# Shaping an antibody against an AMP-binding enzyme domain

The target is an AMP-binding enzyme C-terminal domain-containing protein from Chloroflexota: MIVSGGENIYPKVIEEVLFKHPAVADAAVIGIPDQEWGEAVKAVVQLHKGASATENELIQHCRGQVGGFELPKSVDFTDTLPRNPSGKVLKRELREPYREGQGRRVAGS

The starting binder is this antibody Fv: VH: EVQLQQSGAELVKPGASVKLSCTSSGFPIKDSYIQWVKQRPEEGLEWIGRINSYKGTAKYDPKFQGKATITVDTSSNTAYLQLNSLTSEDTALYYCTRSSQENPSKDIYWGQGTLVTVSA VL: DIQMTQSPASLSASVGETVTITCRASGNINNGLSWFQQKQGKSPQLLVYSASKLADGVPSRFSGSGSGTQYSLKINSLQPEDFGTYYCQHFGSVSWTFGGGTKLEIK

Computed backbone of the complex, before any changes:
């Protein structure tokens, strides 16, 4: 569960919309620290081999299918998503570069 | 042009209820948070609550729990504030405001206000 | 529950002067603070959001500053149209909280 702008946001809602895009092979939605939002919604997307899609294209794909409050603020692309042996995405690993106090720039905005 | 048009002034008796409306034009209301704000004569601004027009769920200041009910009809682009069990303390100007869900701190618009007068 | 303490409650100043209005939050609000202007008989209008960002169409003589729990609105070179009541407002995750207001009167 992500808390952004005072709203509880469930990553599955957004992930299901992303999976409808023909270029998307895999997706995970996480919250990352953000000064304005508390958390900003970020999608991490693996494209099908040979497919292409831009960050803006995927954000526009979500527009109208999720609430404006749920819309990803950013999209990162990856070759693979980290998963445990049961097949669950290791979202903690995806969030690790954005942990407060690590000196990384906070995405979103 | 983005506008919020509020319903006309109300003169009501103590103990009654009133339902105020706030109609959007120039944007779909479902892309908004709609806030309601109370201002008694010669007094400051007091937040009543907001509705997430996409979800249809409202949140309230504890002082207005049971007093106020906020709803939305996205098909008519209209939000509503119902006030129950009116007393003289409810005589005030009531504003609706719109915040976009994508940029709620920047994209804020106010309606013109609706005066509610509670008089015996 | 964040409370906003705004000061002064009223202020008189001459055209051309510079004034500062302050707002103190009961806890850290992470620049989640807006300033509104309300002229008599009119709806409030947004001046500043996110502590320091000017809303579209707002003259540059208005500026917001601050962080943490302490915030200010500065109006340089007051104009006759600047009198009215000013409110700070915390844009919280769920709720809005308004300061008590500052009535600015032009001498």
């Amino acid at each position: 569960m992500i808390v952004s702008g005072g709203e509880n946001i469930y990553p599955k809602v957004i992930e299901e919309v992303l999976f409808k895009h023909p270029a998307v092979a895999d997706a995970a939605v996480i919250g990352i620290p953000d000064q304005e939002w508390g958390e900003a919604v970020k999608a991490v997307v693996q494209l099908h081999k040979g497919a292409s899609a831009t960050e803006n294209e995927l954000i526009q794909h979500c527009r109208g299918q999720v609430g404006g409050f749920e819309l990803p603020k950013s999209v990162d692309f990856t070759d693979t998503l980290p998963r445990n042996p049961s097949g669950k995405v290791l979202k903690r690993e995806l969030r690790e570069p954005y942990r407060e106090g690590q000196g990384r720039r906070v995405a979103g905005s | 042009e983005v506008q919020l048009q509020q319903s006309g002034a109300e003169l009501v008796k103590p103990g009654a209820s009133v339902k105020l409306s706030c109609t959007s034009s120039g944007f779909p209301i479902k892309d908004s948070y709609i806030q309601w704000v109370k201002q008694r004569p010669e007094e400051g601004l007091e937040w009543i609550g907001r509705i997430n027009s996409y979800k249809g769920t409202a949140k309230y200041d504890p002082k207005f729990q049971g007093k106020a009910t906020i709803t939305v009809d996205t098909s008519s682009n209209t939000a509503y504030l119902q006030l129950n069990s009116l007393t003289s303390e409810d005589t005030a100007l009531y504003y609706c405001t719109r915040s976009s869900q994508e940029n709620p701190s920047k994209d804020i618009y106010w309606g013109q206000g609706t005066l509610v007068t509670v008089s015996a | 529950d964040i409370q906003m303490t705004q000061s002064p409650a009223s202020l008189s100043a001459s055209v051309g002067e510079t004034v500062t209005i302050t707002c103190r939050a009961s806890g850290n609000i992470n620049n989640g603070l807006s300033w509104f202007q309300q002229k008599q008989g009119k709806s409030p209008q947004l001046l500043v959001y996110s502590a320091s960002k000017l809303a579209d169409g707002v003259p540059s003589r208005f500026s917001g500053s601050g962080s943490g729990t302490q915030y200010s609105l500065k109006i340089n070179s007051l104009q006759p149209e600047d009198f009215g009541t000013y409110y700070c407002q915390h844009f919280g995750s769920v709720s809005w909280t308004f300061g008590g207001g500052t009535k600015l009167e032009i001498k």

The site spans three stretches of the target: G5 to Y10, with E7 on a strand; Q35 to W37, where a loop enters a strand; and R63 to K73, with G68 to E70 in a helix. Antibody residues carry H: (heavy) or L: (light) and are numbered sequentially along each chain, while target residues have no prefix. All structures and outcomes here are computed, and none has been confirmed by experiment.

## 1. What do H:K55R in CDR-H2 and L:F91Y in CDR-L3 do together?

The pair is predicted to bind better and becomes the running best. Arginine keeps lysine's salt bridge to E7 and packing on F69, and its broader charged group adds a salt bridge to E70 and a hydrogen bond to the N8 backbone. L:Y91 packs on E36 and makes a backbone hydrogen bond to Q35, where phenylalanine had no steady contact. Either mutation could be responsible.

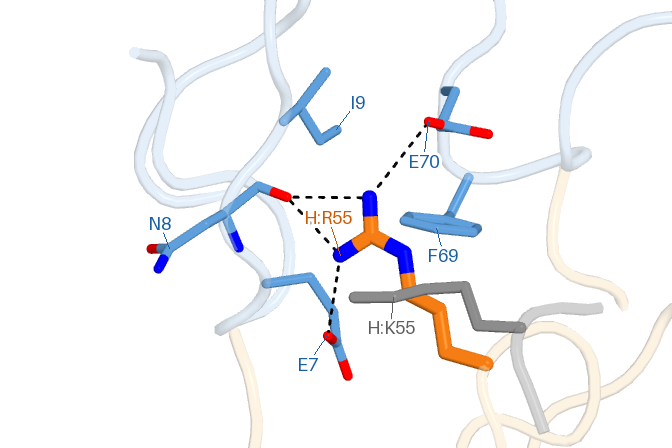
H:K55R near E7, N8, F69 and E70, with the old side chain gray, the new one orange and the target blue. The close-ups each come from a single predicted structure, whose polar contacts are dashed; the text follows the consensus of the predictions, so the two can differ.

## 2. How does H:N52H fare in CDR-H2?

It is expected to reduce affinity sharply. Asparagine sits against E7 and F69, whereas the histidine variant cannot be placed reliably on the target. The ring may be too bulky here.

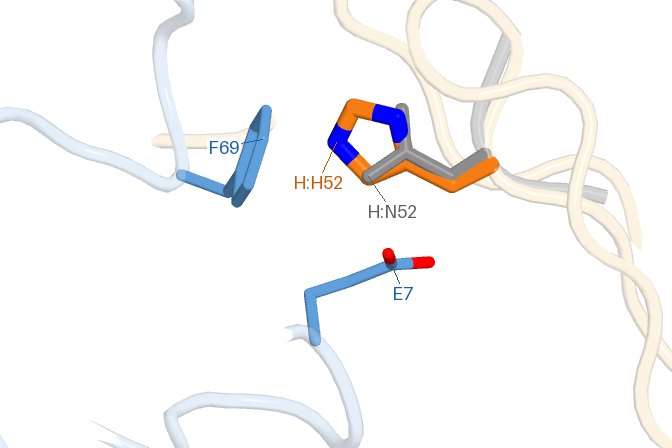
H:N52H overlaid on the earlier pose, near E7 and F69.

## 3. What follows from H:Q101F and H:S105R in CDR-H3?

Predicted affinity hardly moves, so neither is kept. H:F101 retains glutamine's packing on G68 and F69 but loses its hydrogen bond to the G68 backbone. H:S105 made two hydrogen bonds to E36; arginine bonds to that residue's backbone and packs against it, without forming a salt bridge.

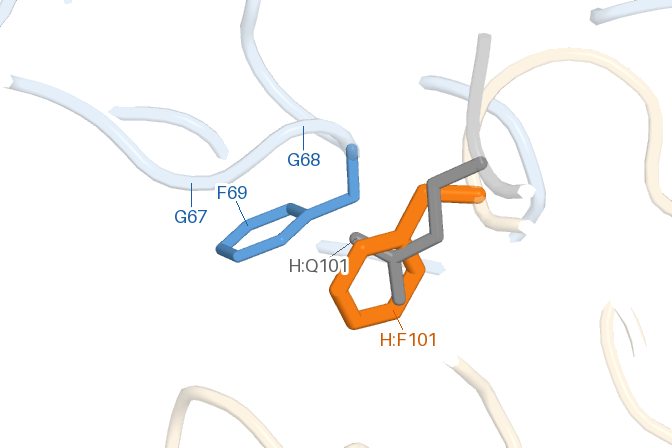
H:Q101F beside G67, G68 and F69.

## 4. What about H:S99Q, also in CDR-H3?

This mutation is expected to enhance affinity and joins the running best. Serine had no steady contact, and glutamine only grazes W37. The benefit may be indirect: H:S105 gains a hydrogen bond to W37, L:N31 meets Q35, and L:V94 meets G6.

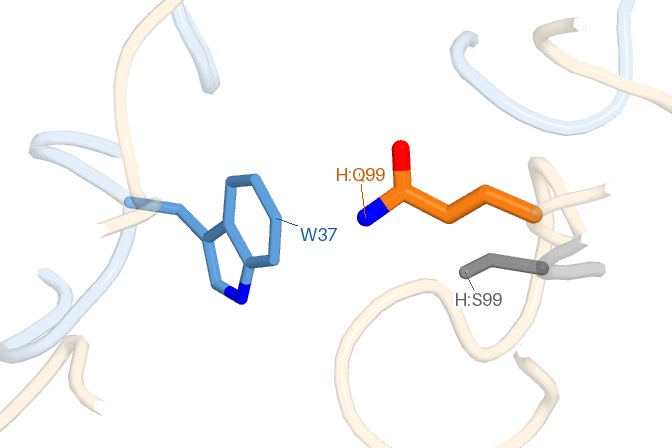
H:S99Q near W37.

## 5. Does H:P104T change anything in CDR-H3?

It is computed to be roughly neutral and is set aside. Proline's ring rests on W37, while threonine scarcely reaches it, and H:S105 loses its bond to W37. These losses apparently cost little.

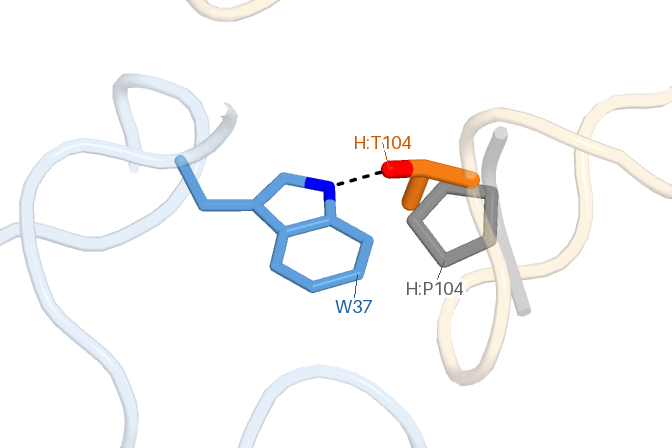
H:P104T near W37.

## 6. How does CDR-L1 respond to L:N30F?

The variant is predicted to bind far worse. Asparagine packs on Q35, which phenylalanine only brushes. H:R50 and H:K59 also lose hydrogen bonds to the backbones of G5 and G6, suggesting that the large ring shifts the whole fit.

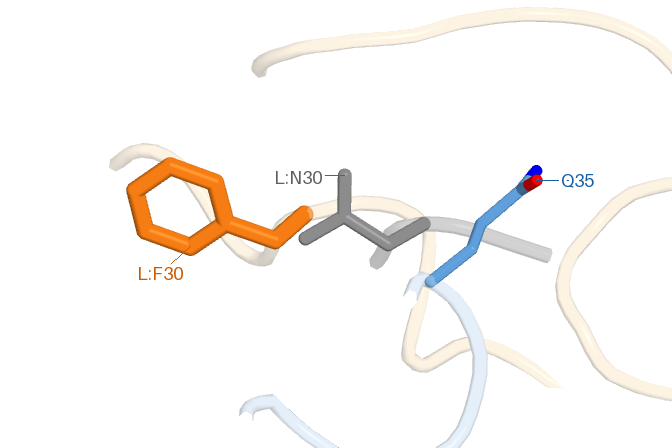
L:N30F near Q35.

## 7. Back in CDR-H2, what does H:N52S do?

It is computed to be strongly unfavorable. Asparagine hydrogen-bonds to E7 in the running best, and with serine no dependable binding mode emerges. Since larger histidine and smaller serine both fare badly, the position probably needs the amide's particular reach and shape.

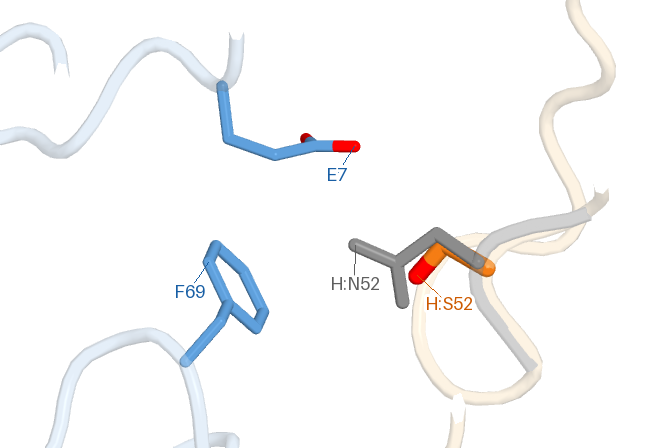
H:N52S overlaid on the earlier pose, near E7 and F69.

## 8. What happens with L:S50P in CDR-L2?

Expect reduced affinity from this one. Serine hydrogen-bonds to E36, while proline, having no donor, can only lie against it. The H:S105 bond to W37 and the L:N31 contact with Q35 also disappear, so the disturbance seems to spread.

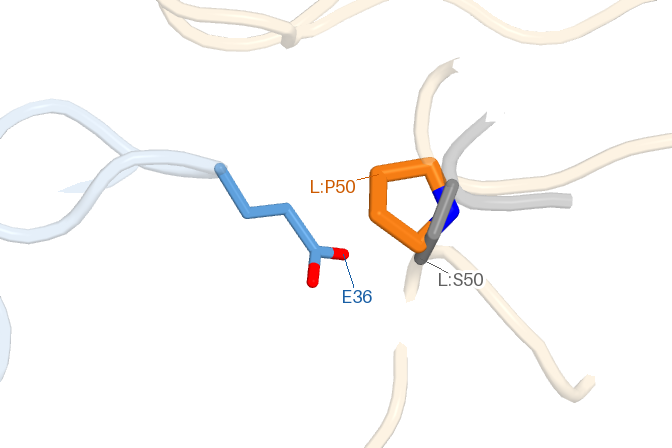
L:S50P beside E36.

## 9. What is the effect of H:E102Q in CDR-H3?

The variant is predicted to bind worse. Glutamine keeps the packing on L71 and the backbone hydrogen bond to K73, and adds contact with G68. However, the salt bridge to R63 becomes a neutral hydrogen bond, so the missing charge is the likely cause.

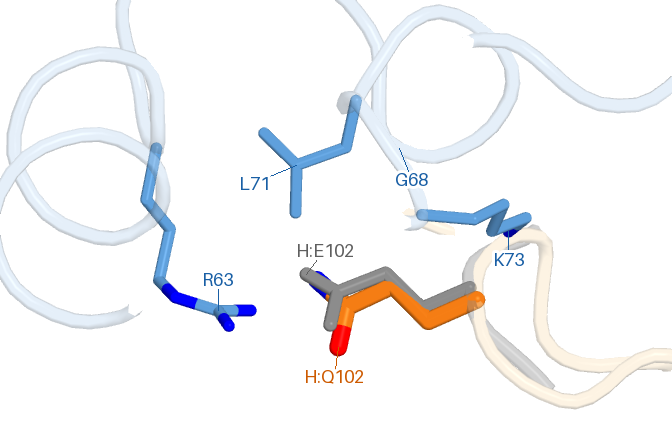
H:E102Q among R63, G68, L71 and K73.

## 10. And if H:N52H is paired with H:S105H?

The combination is computed to be highly unfavorable. Asparagine bonded to E7, and serine to E36 and W37, but the new complex is too uncertain to read. H:N52H was already damaging alone, so we learn little about H:S105H.

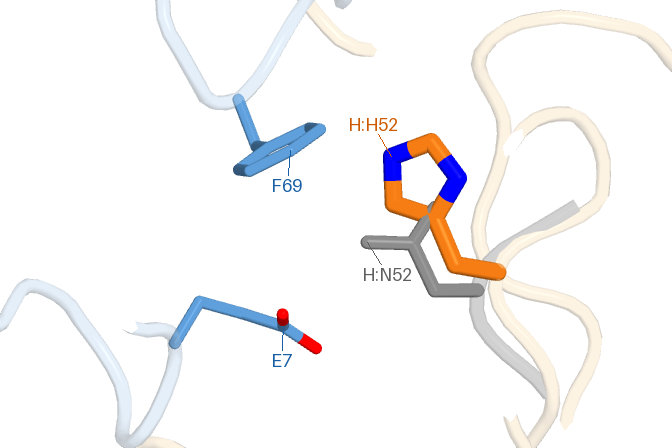
H:N52H overlaid on the earlier pose, beside E7 and F69.

## 11. What does L:N31D bring to CDR-L1?

It is predicted to bind about equally well, and the running best stands. Packing on Q35 gives way to a hydrogen bond with it. The cost of stripping water from a carboxylate may cancel that gain.

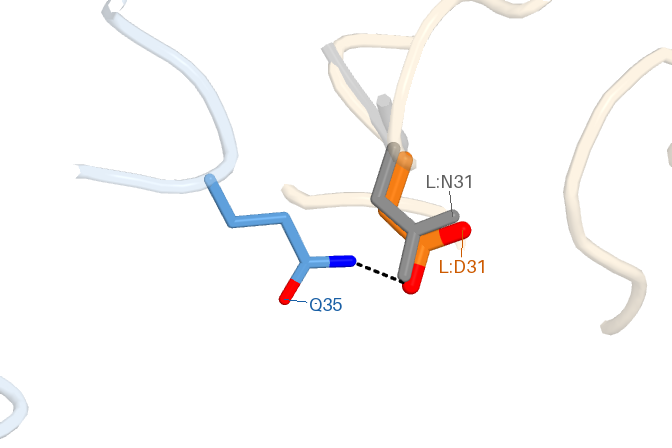
L:N31D beside Q35.

## 12. Where does H:R55S lead in CDR-H2?

A large reduction in affinity is expected. Arginine engages E7, the N8 backbone and F69; with serine, the antibody's placement becomes uncertain. Lysine and arginine both reach E7, so length and positive charge probably matter here.

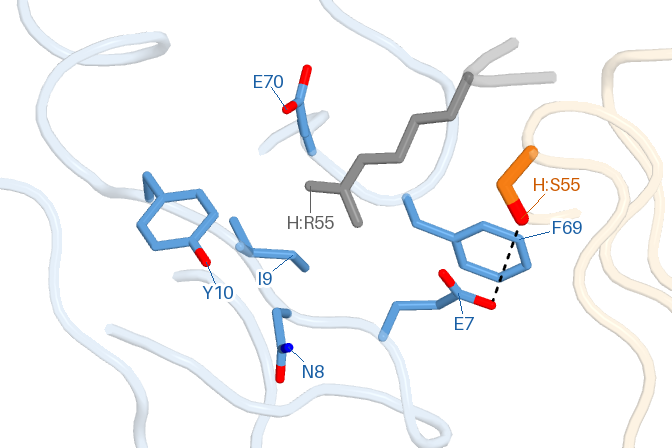
H:R55S near E7, N8, F69 and E70.

## 13. How do H:R50S in CDR-H2 and L:S50I in CDR-L2 combine?

Together they are predicted to bind much worse, with no trustworthy model of the complex. H:R50 supplied a salt bridge to E7 and a hydrogen bond to the G5 backbone, and L:S50 bonded to E36. Serine lacks the charge and isoleucine the hydroxyl, but their shares of the loss are unknown.

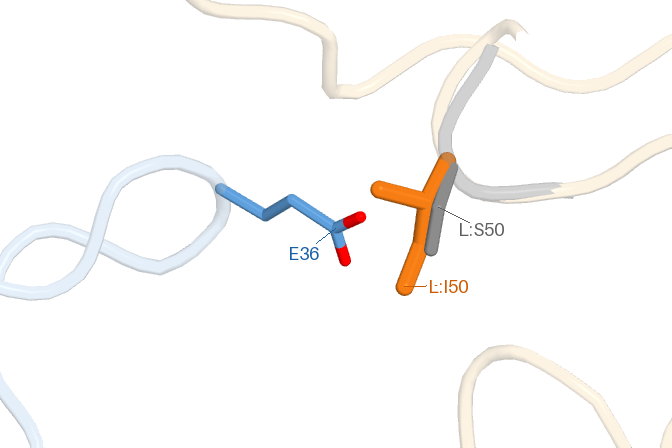
L:S50I overlaid on the earlier pose, near E36.

## 14. What comes of H:P104S in CDR-H3 with L:G32D in CDR-L1?

This pair is computed to be very unfavorable and leaves the binding mode unresolved. Proline packed on W37, and glycine lay just within reach of E36. Because H:P104T was tolerated, repulsion between the new aspartate and E36 is plausible, though neither mutation is tested alone.

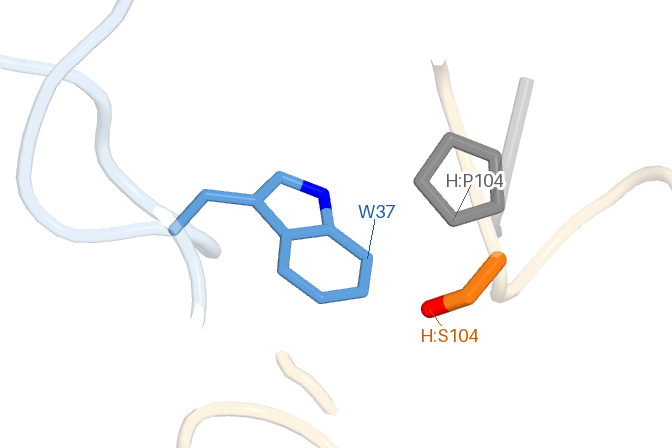
H:P104S overlaid on the earlier pose, near W37.

## 15. What does H:Q101F do by itself?

It is expected to enhance affinity and is carried forward. Glutamine's hydrogen bonds to the G68 and F69 backbones go, while packing on both remains. A flat ring probably suits the exposed glycine and its aromatic neighbor. H:Y33 also trades packing on E7 for a hydrogen bond. H:S105R may have masked this benefit in variant 3, although that variant also lacked H:S99Q.

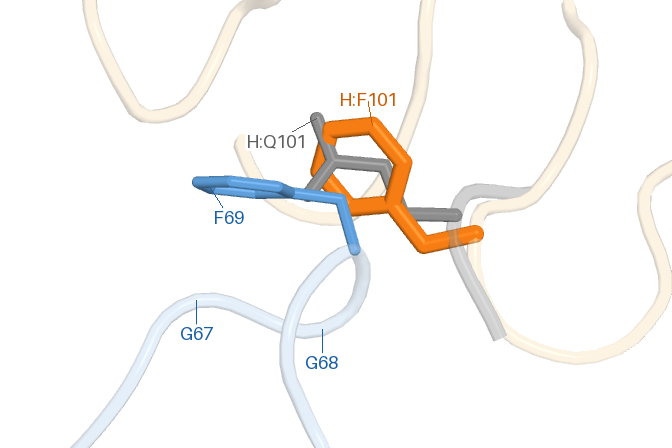
H:Q101F next to G67, G68 and F69.

## 16. What results from H:E102Y in CDR-H3 with L:G92L in CDR-L3?

The variant is predicted to bind far worse. Tyrosine packs on R63, G68 and L71 but gives up the salt bridge, as glutamine did. Leucine presses on E36 and W37, which glycine only skimmed, and may crowd them: H:S105 loses its bond to W37, and L:Y91 its packing on E36. Either mutation could contribute.

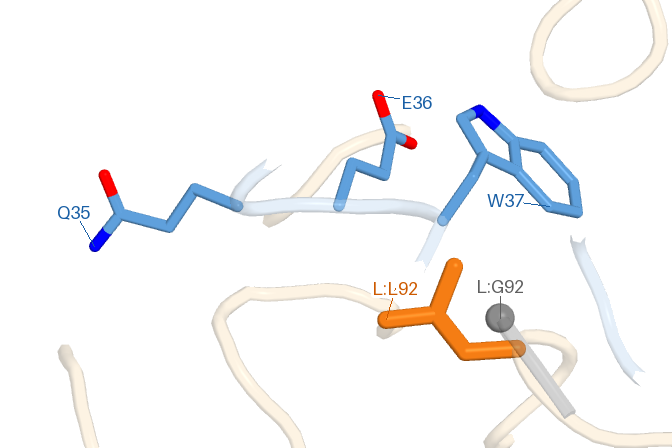
L:G92L near Q35, E36 and W37.

## What the target wants

The best design carries H:K55R, H:S99Q, H:Q101F and L:F91Y: VH: EVQLQQSGAELVKPGASVKLSCTSSGFPIKDSYIQWVKQRPEEGLEWIGRINSYRGTAKYDPKFQGKATITVDTSSNTAYLQLNSLTSEDTALYYCTRQSFENPSKDIYWGQGTLVTVSA VL: DIQMTQSPASLSASVGETVTITCRASGNINNGLSWFQQKQGKSPQLLVYSASKLADGVPSRFSGSGSGTQYSLKINSLQPEDFGTYYCQHYGSVSWTFGGGTKLEIK

It is predicted to bind far better than the start, with a confidently modelled interface.

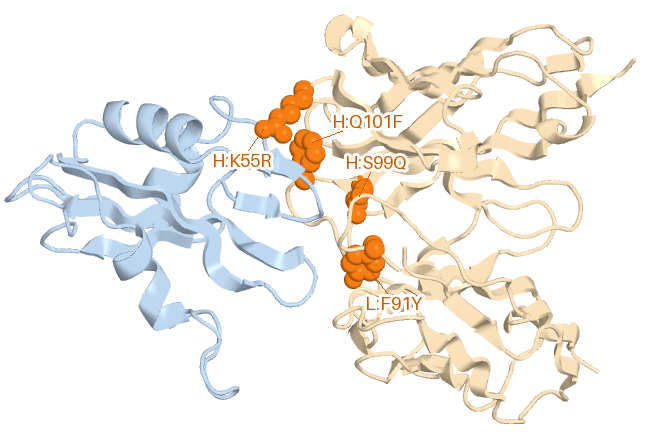
The whole final complex, with the target pale blue, the binder pale orange and the changed side chains as orange spheres.

Around E7, the predictions favor positive charges and hydrogen-bond donors: H:R50, H:R55, H:N52 and H:Y33. The V66 to F69 surface takes aromatic rings, H:Y54 and H:F101, while R63 prefers the negative charge of H:E102.

At Q35 to W37, the favored arrangement has small hydroxyl side chains at L:S50 and H:S105, alongside L:Y91, with H:Q99 apparently helping indirectly. H:P104 and L:N31 each allow some variation.

The predictions argue against resizing H:N52, removing the charge from H:R55 or H:E102, and placing a large ring at L:N30 or proline at L:S50. Changing H:R50, or adding charge at L:G32 or bulk at L:G92, is also suspect, though that evidence comes only from paired mutations.